# Shaping a nanobody against a SnoaL-like protein

The target is a SnoaL-like protein from Ilumatobacter fluminis. Its site combines largely hydrophobic helix surfaces with neighboring strands and loops.

Target sequence: MGDDTTTIDAAELDARCARFFQYSAAHAWDALANLCSPDTVFAQNGHDTDLAGLLAMVDGLTSSGIEYSYSNVRRVVAPEARTVVEQHHVILRRGDGVEATPDACIVMQFDEDGAITRVEEYLDTAALAPLFA

Starting nanobody: QVQLVESGGALVQPGGSLRLSCAASGFTGSPLLMRWYRQAPGKEREWVAGMFVPLHVTSYEDSVKGRFTISRDDARNTVYLQMNSLKPEDTAVYYCNVYARRDYWGQGTQVTVSS

The two are predicted to dock like this:
Amino acid sequence: MGDDTTTIDAAELDARCARFFQYSAAHAWDALANLCSPDTVFAQNGHDTDLAGLLAMVDGLTSSGIEYSYSNVRRVVAPEARTVVEQHHVILRRGDGVEATPDACIVMQFDEDGAITRVEEYLDTAALAPLFA
Amino acid sequence: QVQLVESGGALVQPGGSLRLSCAASGFTGSPLLMRWYRQAPGKEREWVAGMFVPLHVTSYEDSVKGRFTISRDDARNTVYLQMNSLKPEDTAVYYCNVYARRDYWGQGTQVTVSS
């Protein structure tokens, strides 16, 4: 008769989204993986990958000397849809001091247990122009 | 040691197509950027197209957009430039560039578009 399933409210969804990006910026990949279901899809501008693909992309950035961080964070939570939308700036700094600050919009989806199932990023690629110099 | 080997330059008629290749080897990590530049006689070298490798983002100089396509064979660190609808003003030496902590340049391949 009792329902042992925890209902995930808006504040918890908000906090899980915030933790995801905190762990990403800190390279705390085990902690990040623990927020995610085993089959989480990561998408960027319409191109899907998995957690291993995300980590390979970040390894490409860091092995080339790119540091990244997030700023100007804003979130909207739709708890009935188990969805968080986050907008932020990604600050990409190359080791020689070149910087790019693309805007990003991320749609994050959760299952009924609060695990992340999809992280869908739309990134302003025109803002990457300084990195091509 | 790092090696860049370009190929595919040729003489073609206006409206024709060419595919340039650049085989990059000897890198001990992932390249950050893979780019094409060109230099026409009497002009400064100009950027043509590039790929920011970790994010798979491509970008093009305006005069080639819609006509040229940069692509990559991820397994081999080989980058291609597919050039369609070629015009006489595309005549230049085309250079491959790879950035991986510093710039590496190929020797160039000549593309001539003439009737």

Every structure and binding verdict here is computed from a model of the interface, not measured. Residues are numbered sequentially along each chain, without an antibody scheme. Each round mutates the incumbent, the best nanobody so far; residues belong to the nanobody unless marked as the target's.

## CDR1 and CDR2 along the helices

Q: In CDR2, Leu55 rests against target Met57. What does leucine 55 to glutamine do?

A: It brings a large predicted loss. No reliable pose emerges, perhaps because a polar amide suits this greasy surface poorly.

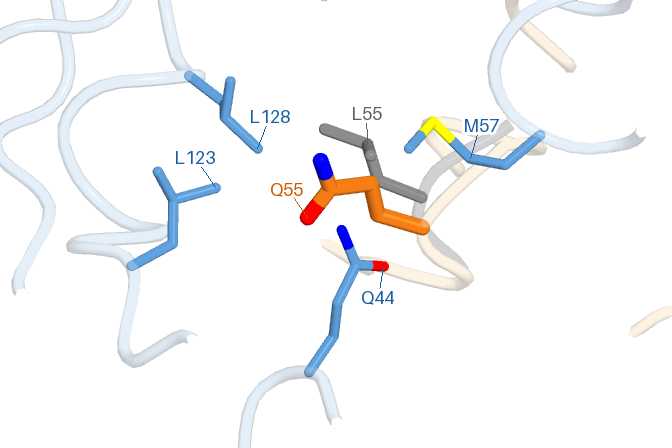
Leucine 55 to glutamine near target Met57 and Leu128, with the old side chain gray, the new orange and target residues blue. Throughout, dashed lines are the polar contacts of just the one model drawn; only those that persist from model to model count as bonds in the text.

Q: In CDR1, Ser30 makes a backbone hydrogen bond to target Ser64. How does serine 30 to leucine fare?

A: The prediction is essentially unchanged, so the incumbent stays. The bond persists, probably because it needs no particular side chain, and Arg101 gains contact with target Ser63.

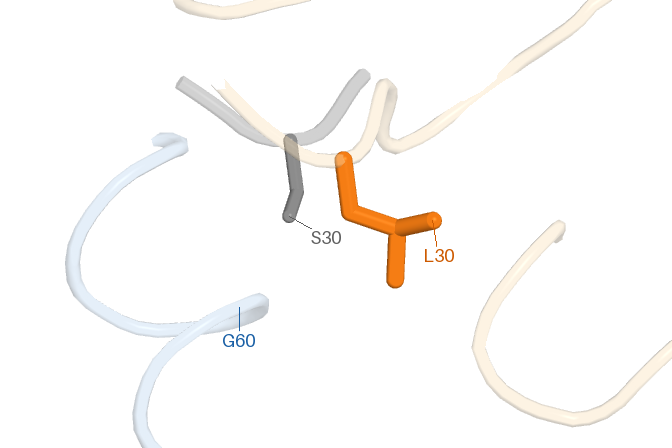
Serine 30 to leucine beside target Gly60.

Q: Arg35 in CDR1 hydrogen-bonds to the backbone of target Phe132. What about arginine 35 to proline?

A: This is expected to hurt, and the pose becomes uncertain. Proline cannot donate that bond and may also distort the nanobody's backbone.

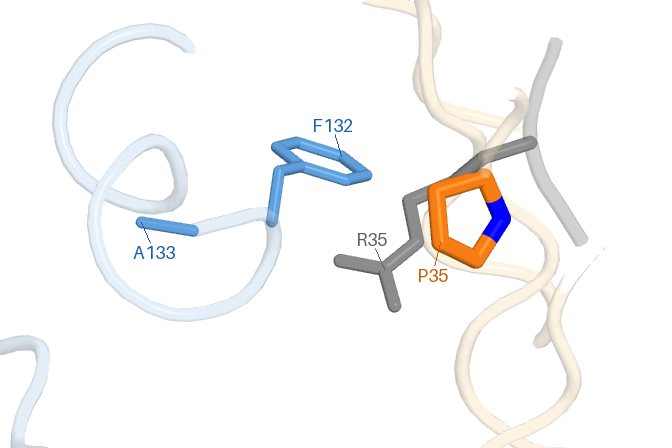
Arginine 35 to proline near target Phe132 and Ala133.

Q: Ser30 still has its backbone bond to target Ser64. What follows from serine 30 to asparagine?

A: The score is about level, and serine stays. Asparagine keeps the bond just as leucine does, suggesting a tolerant position.

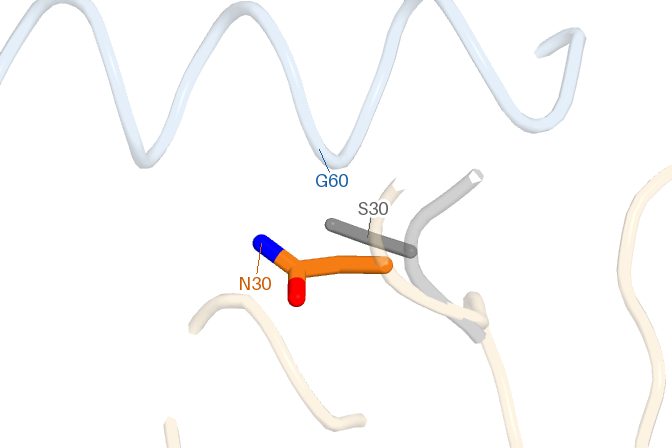
Serine 30 to asparagine beside target Gly60.

Q: Pro54 touches target Gly60 and Leu61, and Leu55 touches target Met57. How do proline 54 to valine and leucine 55 to methionine fare together?

A: They are predicted to be neutral and are not kept. Val54 takes over target Met57 and Met55 reaches target Gln44 and Leu128, while CDR1 loses contacts with target Ser64 and Ile66. These shifts may cancel.

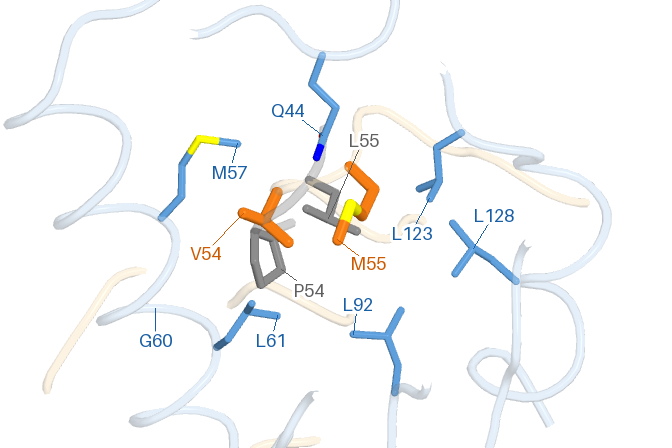
Proline 54 to valine and leucine 55 to methionine among target Gln44, Met57 and Leu128.

Q: With Leu55 still against target Met57, what does leucine 55 to phenylalanine do?

A: It yields a predicted gain and becomes the incumbent. The ring keeps target Met57 and adds target Gln44, Leu61, Leu92, Leu123 and Leu128. It appears to fill a mostly hydrophobic pocket between helices and strands that leucine leaves open.

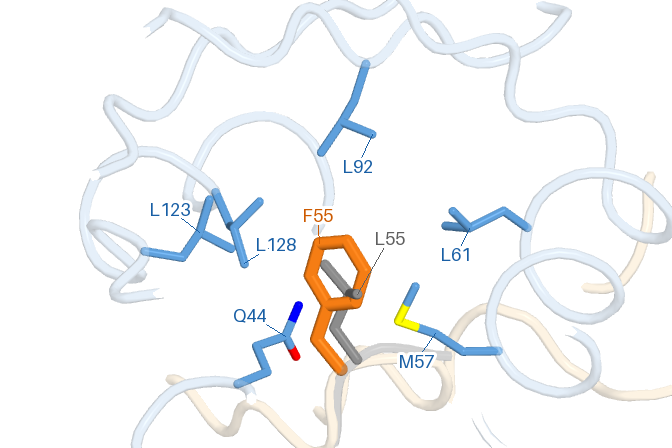
Leucine 55 to phenylalanine among target Met57, Leu61, Leu92, Leu123 and Leu128.

## The surface around target Phe132

Q: Ser30 bonds to target Ser64, while Phe52 lies against target Leu61, Leu131 and Phe132. What comes of serine 30 to valine with phenylalanine 52 to histidine?

A: The pair is far inferior by the score, with no dependable pose. Since position 30 tolerates other mutations, the likelier cause is polar histidine among hydrophobic neighbors.

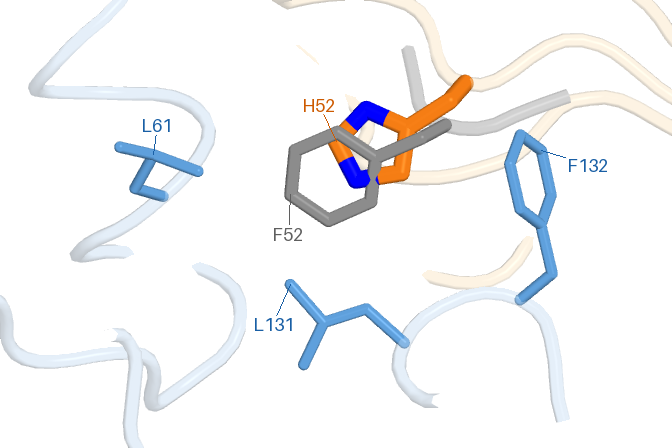
Phenylalanine 52 to histidine near target Leu61, Leu131 and Phe132.

Q: Arg35 bonds to the backbone of target Phe132 and Ala133, close to the positive target Arg94, which Tyr99 in CDR3 touches. What about arginine 35 to phenylalanine with tyrosine 99 to arginine?

A: A predicted loss follows. Phe35 leans on target Phe132 without hydrogen bonding, and Arg99 bonds to the backbone of target Ala133 but again puts positive charge near target Arg94. Repulsion probably just moves, while CDR1 loses contacts with target Ser64 and Ile66.

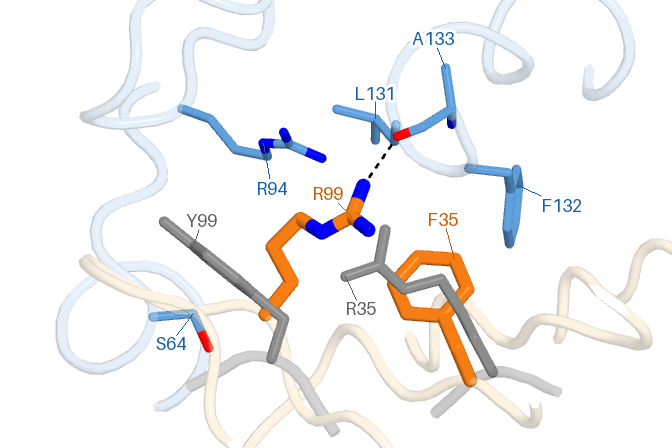
Arginine 35 to phenylalanine and tyrosine 99 to arginine near target Arg94, Phe132 and Ala133.

Q: Phe52 meets target Leu61, Leu131 and Phe132; Arg101 touches target Ser64 and bonds to the backbone of target Thr62 and Ser63. How does phenylalanine 52 to tyrosine with arginine 101 to leucine fare?

A: It is expected to hurt badly, and no trustworthy pose results. Burying a hydroxyl, removing arginine's hydrogen bonds, or both could be responsible.

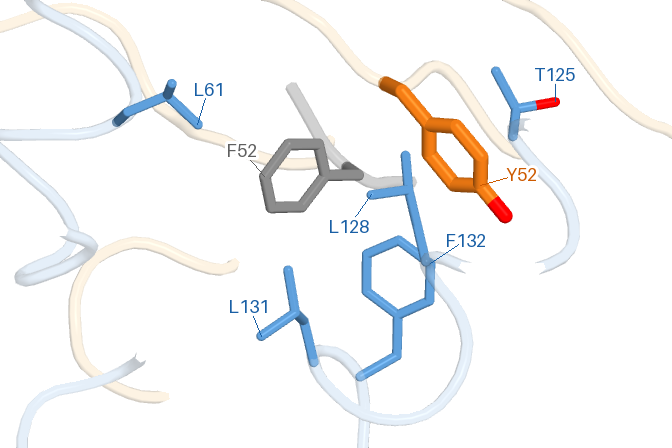
Phenylalanine 52 to tyrosine near target Leu61, Leu131 and Phe132.

Q: Phe55 occupies its pocket, and Ser59 touches target Phe132. What do phenylalanine 55 to glutamine and serine 59 to tyrosine do?

A: The variant is inferior by the score. Tyr59 retains target Phe132, but Gln55 only grazes the pocket. As in the first round, lost hydrophobic packing is the likely cost.

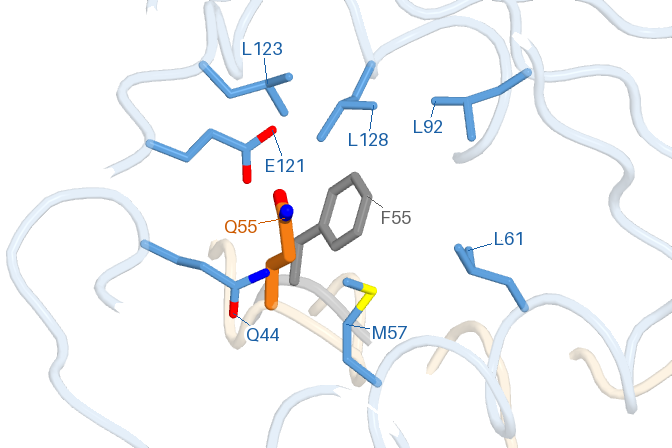
Phenylalanine 55 to glutamine near target Met57, Leu123 and Leu128.

Q: Val57 contacts target Thr125, Leu128 and Phe132, and Arg101 bonds to target Thr62 and Ser63. What about valine 57 to isoleucine with arginine 101 to asparagine?

A: The predicted loss is large, and the pose is unresolved. Isoleucine may crowd its neighbors, or asparagine may be too short to reach arginine's partners.

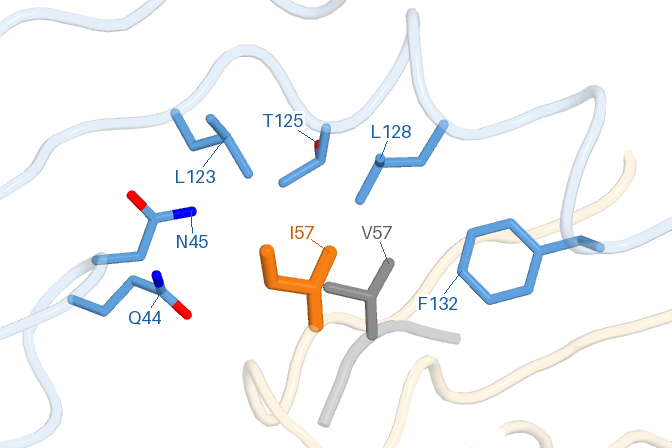
Valine 57 to isoleucine near target Thr125, Leu128 and Phe132.

## The hydrophobic patch and its polar rim

Q: Leu32 touches target Leu61, Ser64, Ile66 and Arg94; Phe52 touches target Leu61, Leu131 and Phe132. What follows from leucine 32 to serine with phenylalanine 52 to leucine?

A: This pair is superior by the score and is carried forward. Ser32 meets target Gly60 and keeps a backbone bond to target Ser64, while Leu52 retains target Phe132. Reduced packing does not readily explain the gain, though CDR2 may settle better: Pro54 gains target Met57, and His56 gains target His47.

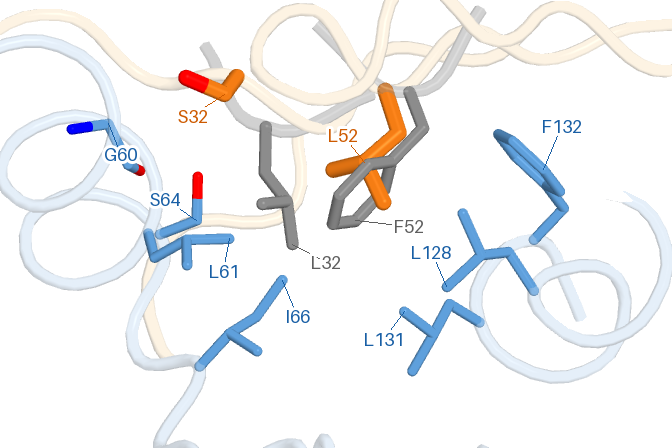
Leucine 32 to serine and phenylalanine 52 to leucine near target Gly60, Ser64 and Phe132.

Q: Val57 meets target Thr125, Leu128 and Phe132. Tyr99 lies on target Arg94 and Asp96, bonding to the backbone of target Gly95 and Asp96. How do valine 57 to alanine and tyrosine 99 to phenylalanine fare?

A: The prediction hardly moves, so neither is kept. Ala57 touches only target Thr125, and Phe99 keeps its packing without the bonds. A new backbone bond from Leu33 to target Ser64 may compensate.

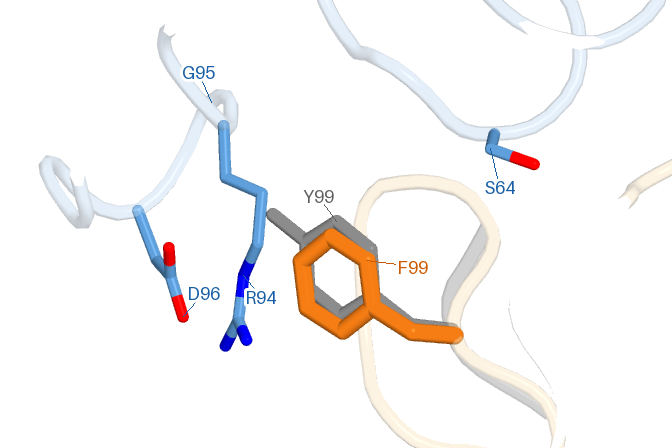
Tyrosine 99 to phenylalanine near target Arg94, Gly95 and Asp96.

Q: Phe55 contacts target Gln44 and the pocket leucines, and Tyr99 contacts target Arg94 and Asp96. What about phenylalanine 55 to lysine with tyrosine 99 to tryptophan?

A: Together they are expected to hurt. Trp99 preserves the packing and bonds to the backbone of target Ser64. Lys55 touches target Met57 and forms a salt bridge with target Glu121, which probably cannot repay the lost leucine contacts.

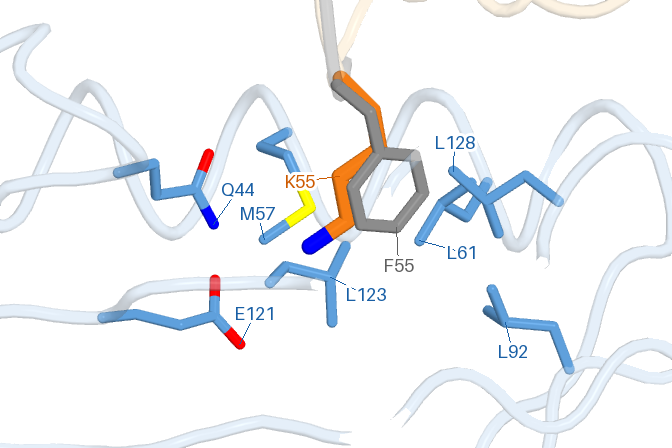
Phenylalanine 55 to lysine near target Met57, Glu121 and Leu123.

Q: Pro54 rests on target Met57, Gly60 and Leu61, and Tyr99 on target Arg94 and Asp96. What do proline 54 to phenylalanine and tyrosine 99 to glutamine do?

A: They roughly tie with the incumbent, which stays. Phe54 meets target Met57, Val58 and Leu61, and Gln99 shifts to target Ser64. Phe55 loses target Gln44 and Leu61, possibly offsetting the new contacts.

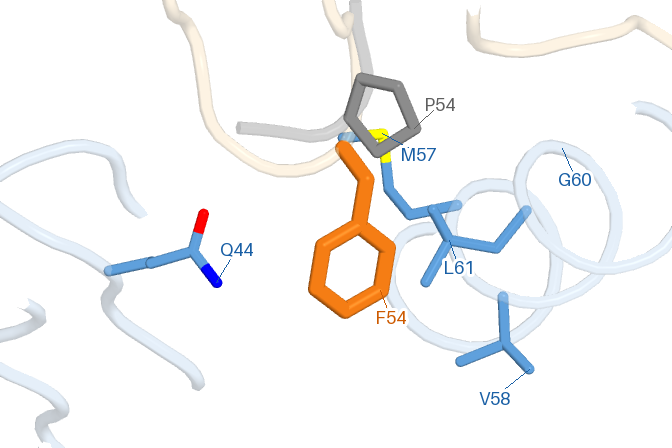
Proline 54 to phenylalanine near target Met57, Val58 and Leu61.

Q: Ser32 touches target Gly60 and bonds to target Ser64, while His56 touches target His47. What comes of serine 32 to phenylalanine with histidine 56 to arginine?

A: A large predicted gain makes this the incumbent. Phe32 spans target Leu61, Ile66, Arg94 and Leu131, while Arg56 stays on target His47. Leu52 adds target Leu128 and Leu131, and Thr28 gains a backbone bond to target Ser63. The ring's broad hydrophobic packing is a plausible cause, but neither mutation is tested alone.

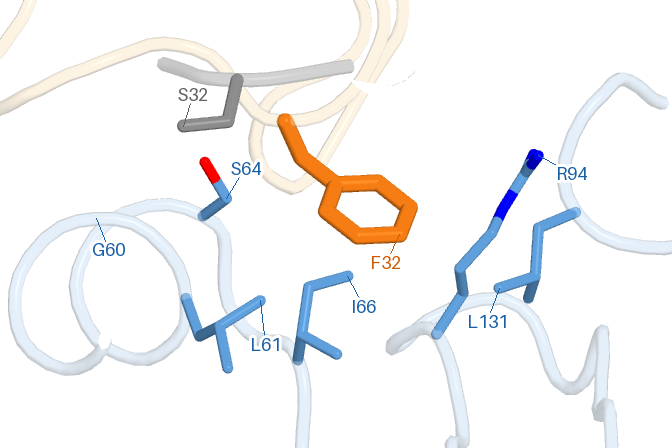
Serine 32 to phenylalanine among target Leu61, Ile66, Arg94 and Leu131.

Q: Leu33 lies against target Phe132, which Gly50 just brushes. How do leucine 33 to histidine and glycine 50 to aspartate fare?

A: They are far inferior by the score and are dropped. No convincing pose forms, perhaps because both bring polar groups toward an aromatic surface.

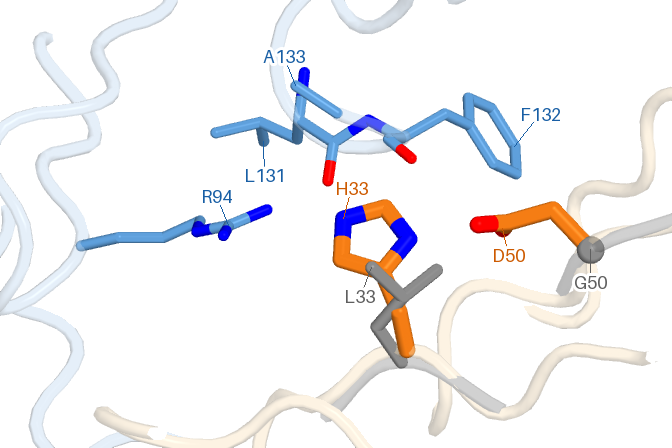
Leucine 33 to histidine and glycine 50 to aspartate, laid onto the incumbent's pose near target Leu131 and Phe132.

## The whole interface

The best design carries Phe32, Leu52, Phe55 and Arg56, a large predicted gain over the start, with a confidently modeled interface.

Final nanobody: QVQLVESGGALVQPGGSLRLSCAASGFTGSPFLMRWYRQAPGKEREWVAGMLVPFRVTSYEDSVKGRFTISRDDARNTVYLQMNSLKPEDTAVYYCNVYARRDYWGQGTQVTVSS

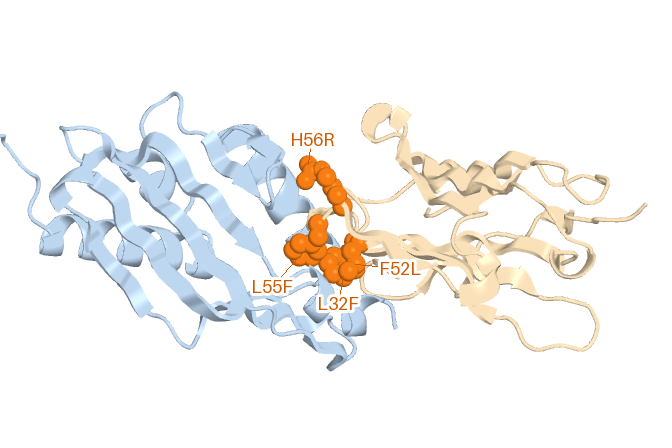
The final complex, with the target pale blue, the nanobody pale orange and side chains that differ from the start as orange spheres.

The predictions favor a hydrophobic center. The clearest evidence supports an aromatic ring at position 55, against target Leu92, Leu123 and Leu128. Phe32, introduced with Arg56, covers target Leu61 and Ile66, while nonpolar Leu33, Leu52 and Val57 surround target Phe132. At the rim, the predictions favor keeping Arg35 and probably Arg101, long hydrogen-bond donors that reach the target's backbone. Positions 30, 54 and 99 appear more forgiving.

They disfavor proline at 35 and polar or charged side chains at 55, even with a salt bridge on offer. Paired mutations also argue against polar groups at 33, 50 and 52, where the nanobody faces target Phe132.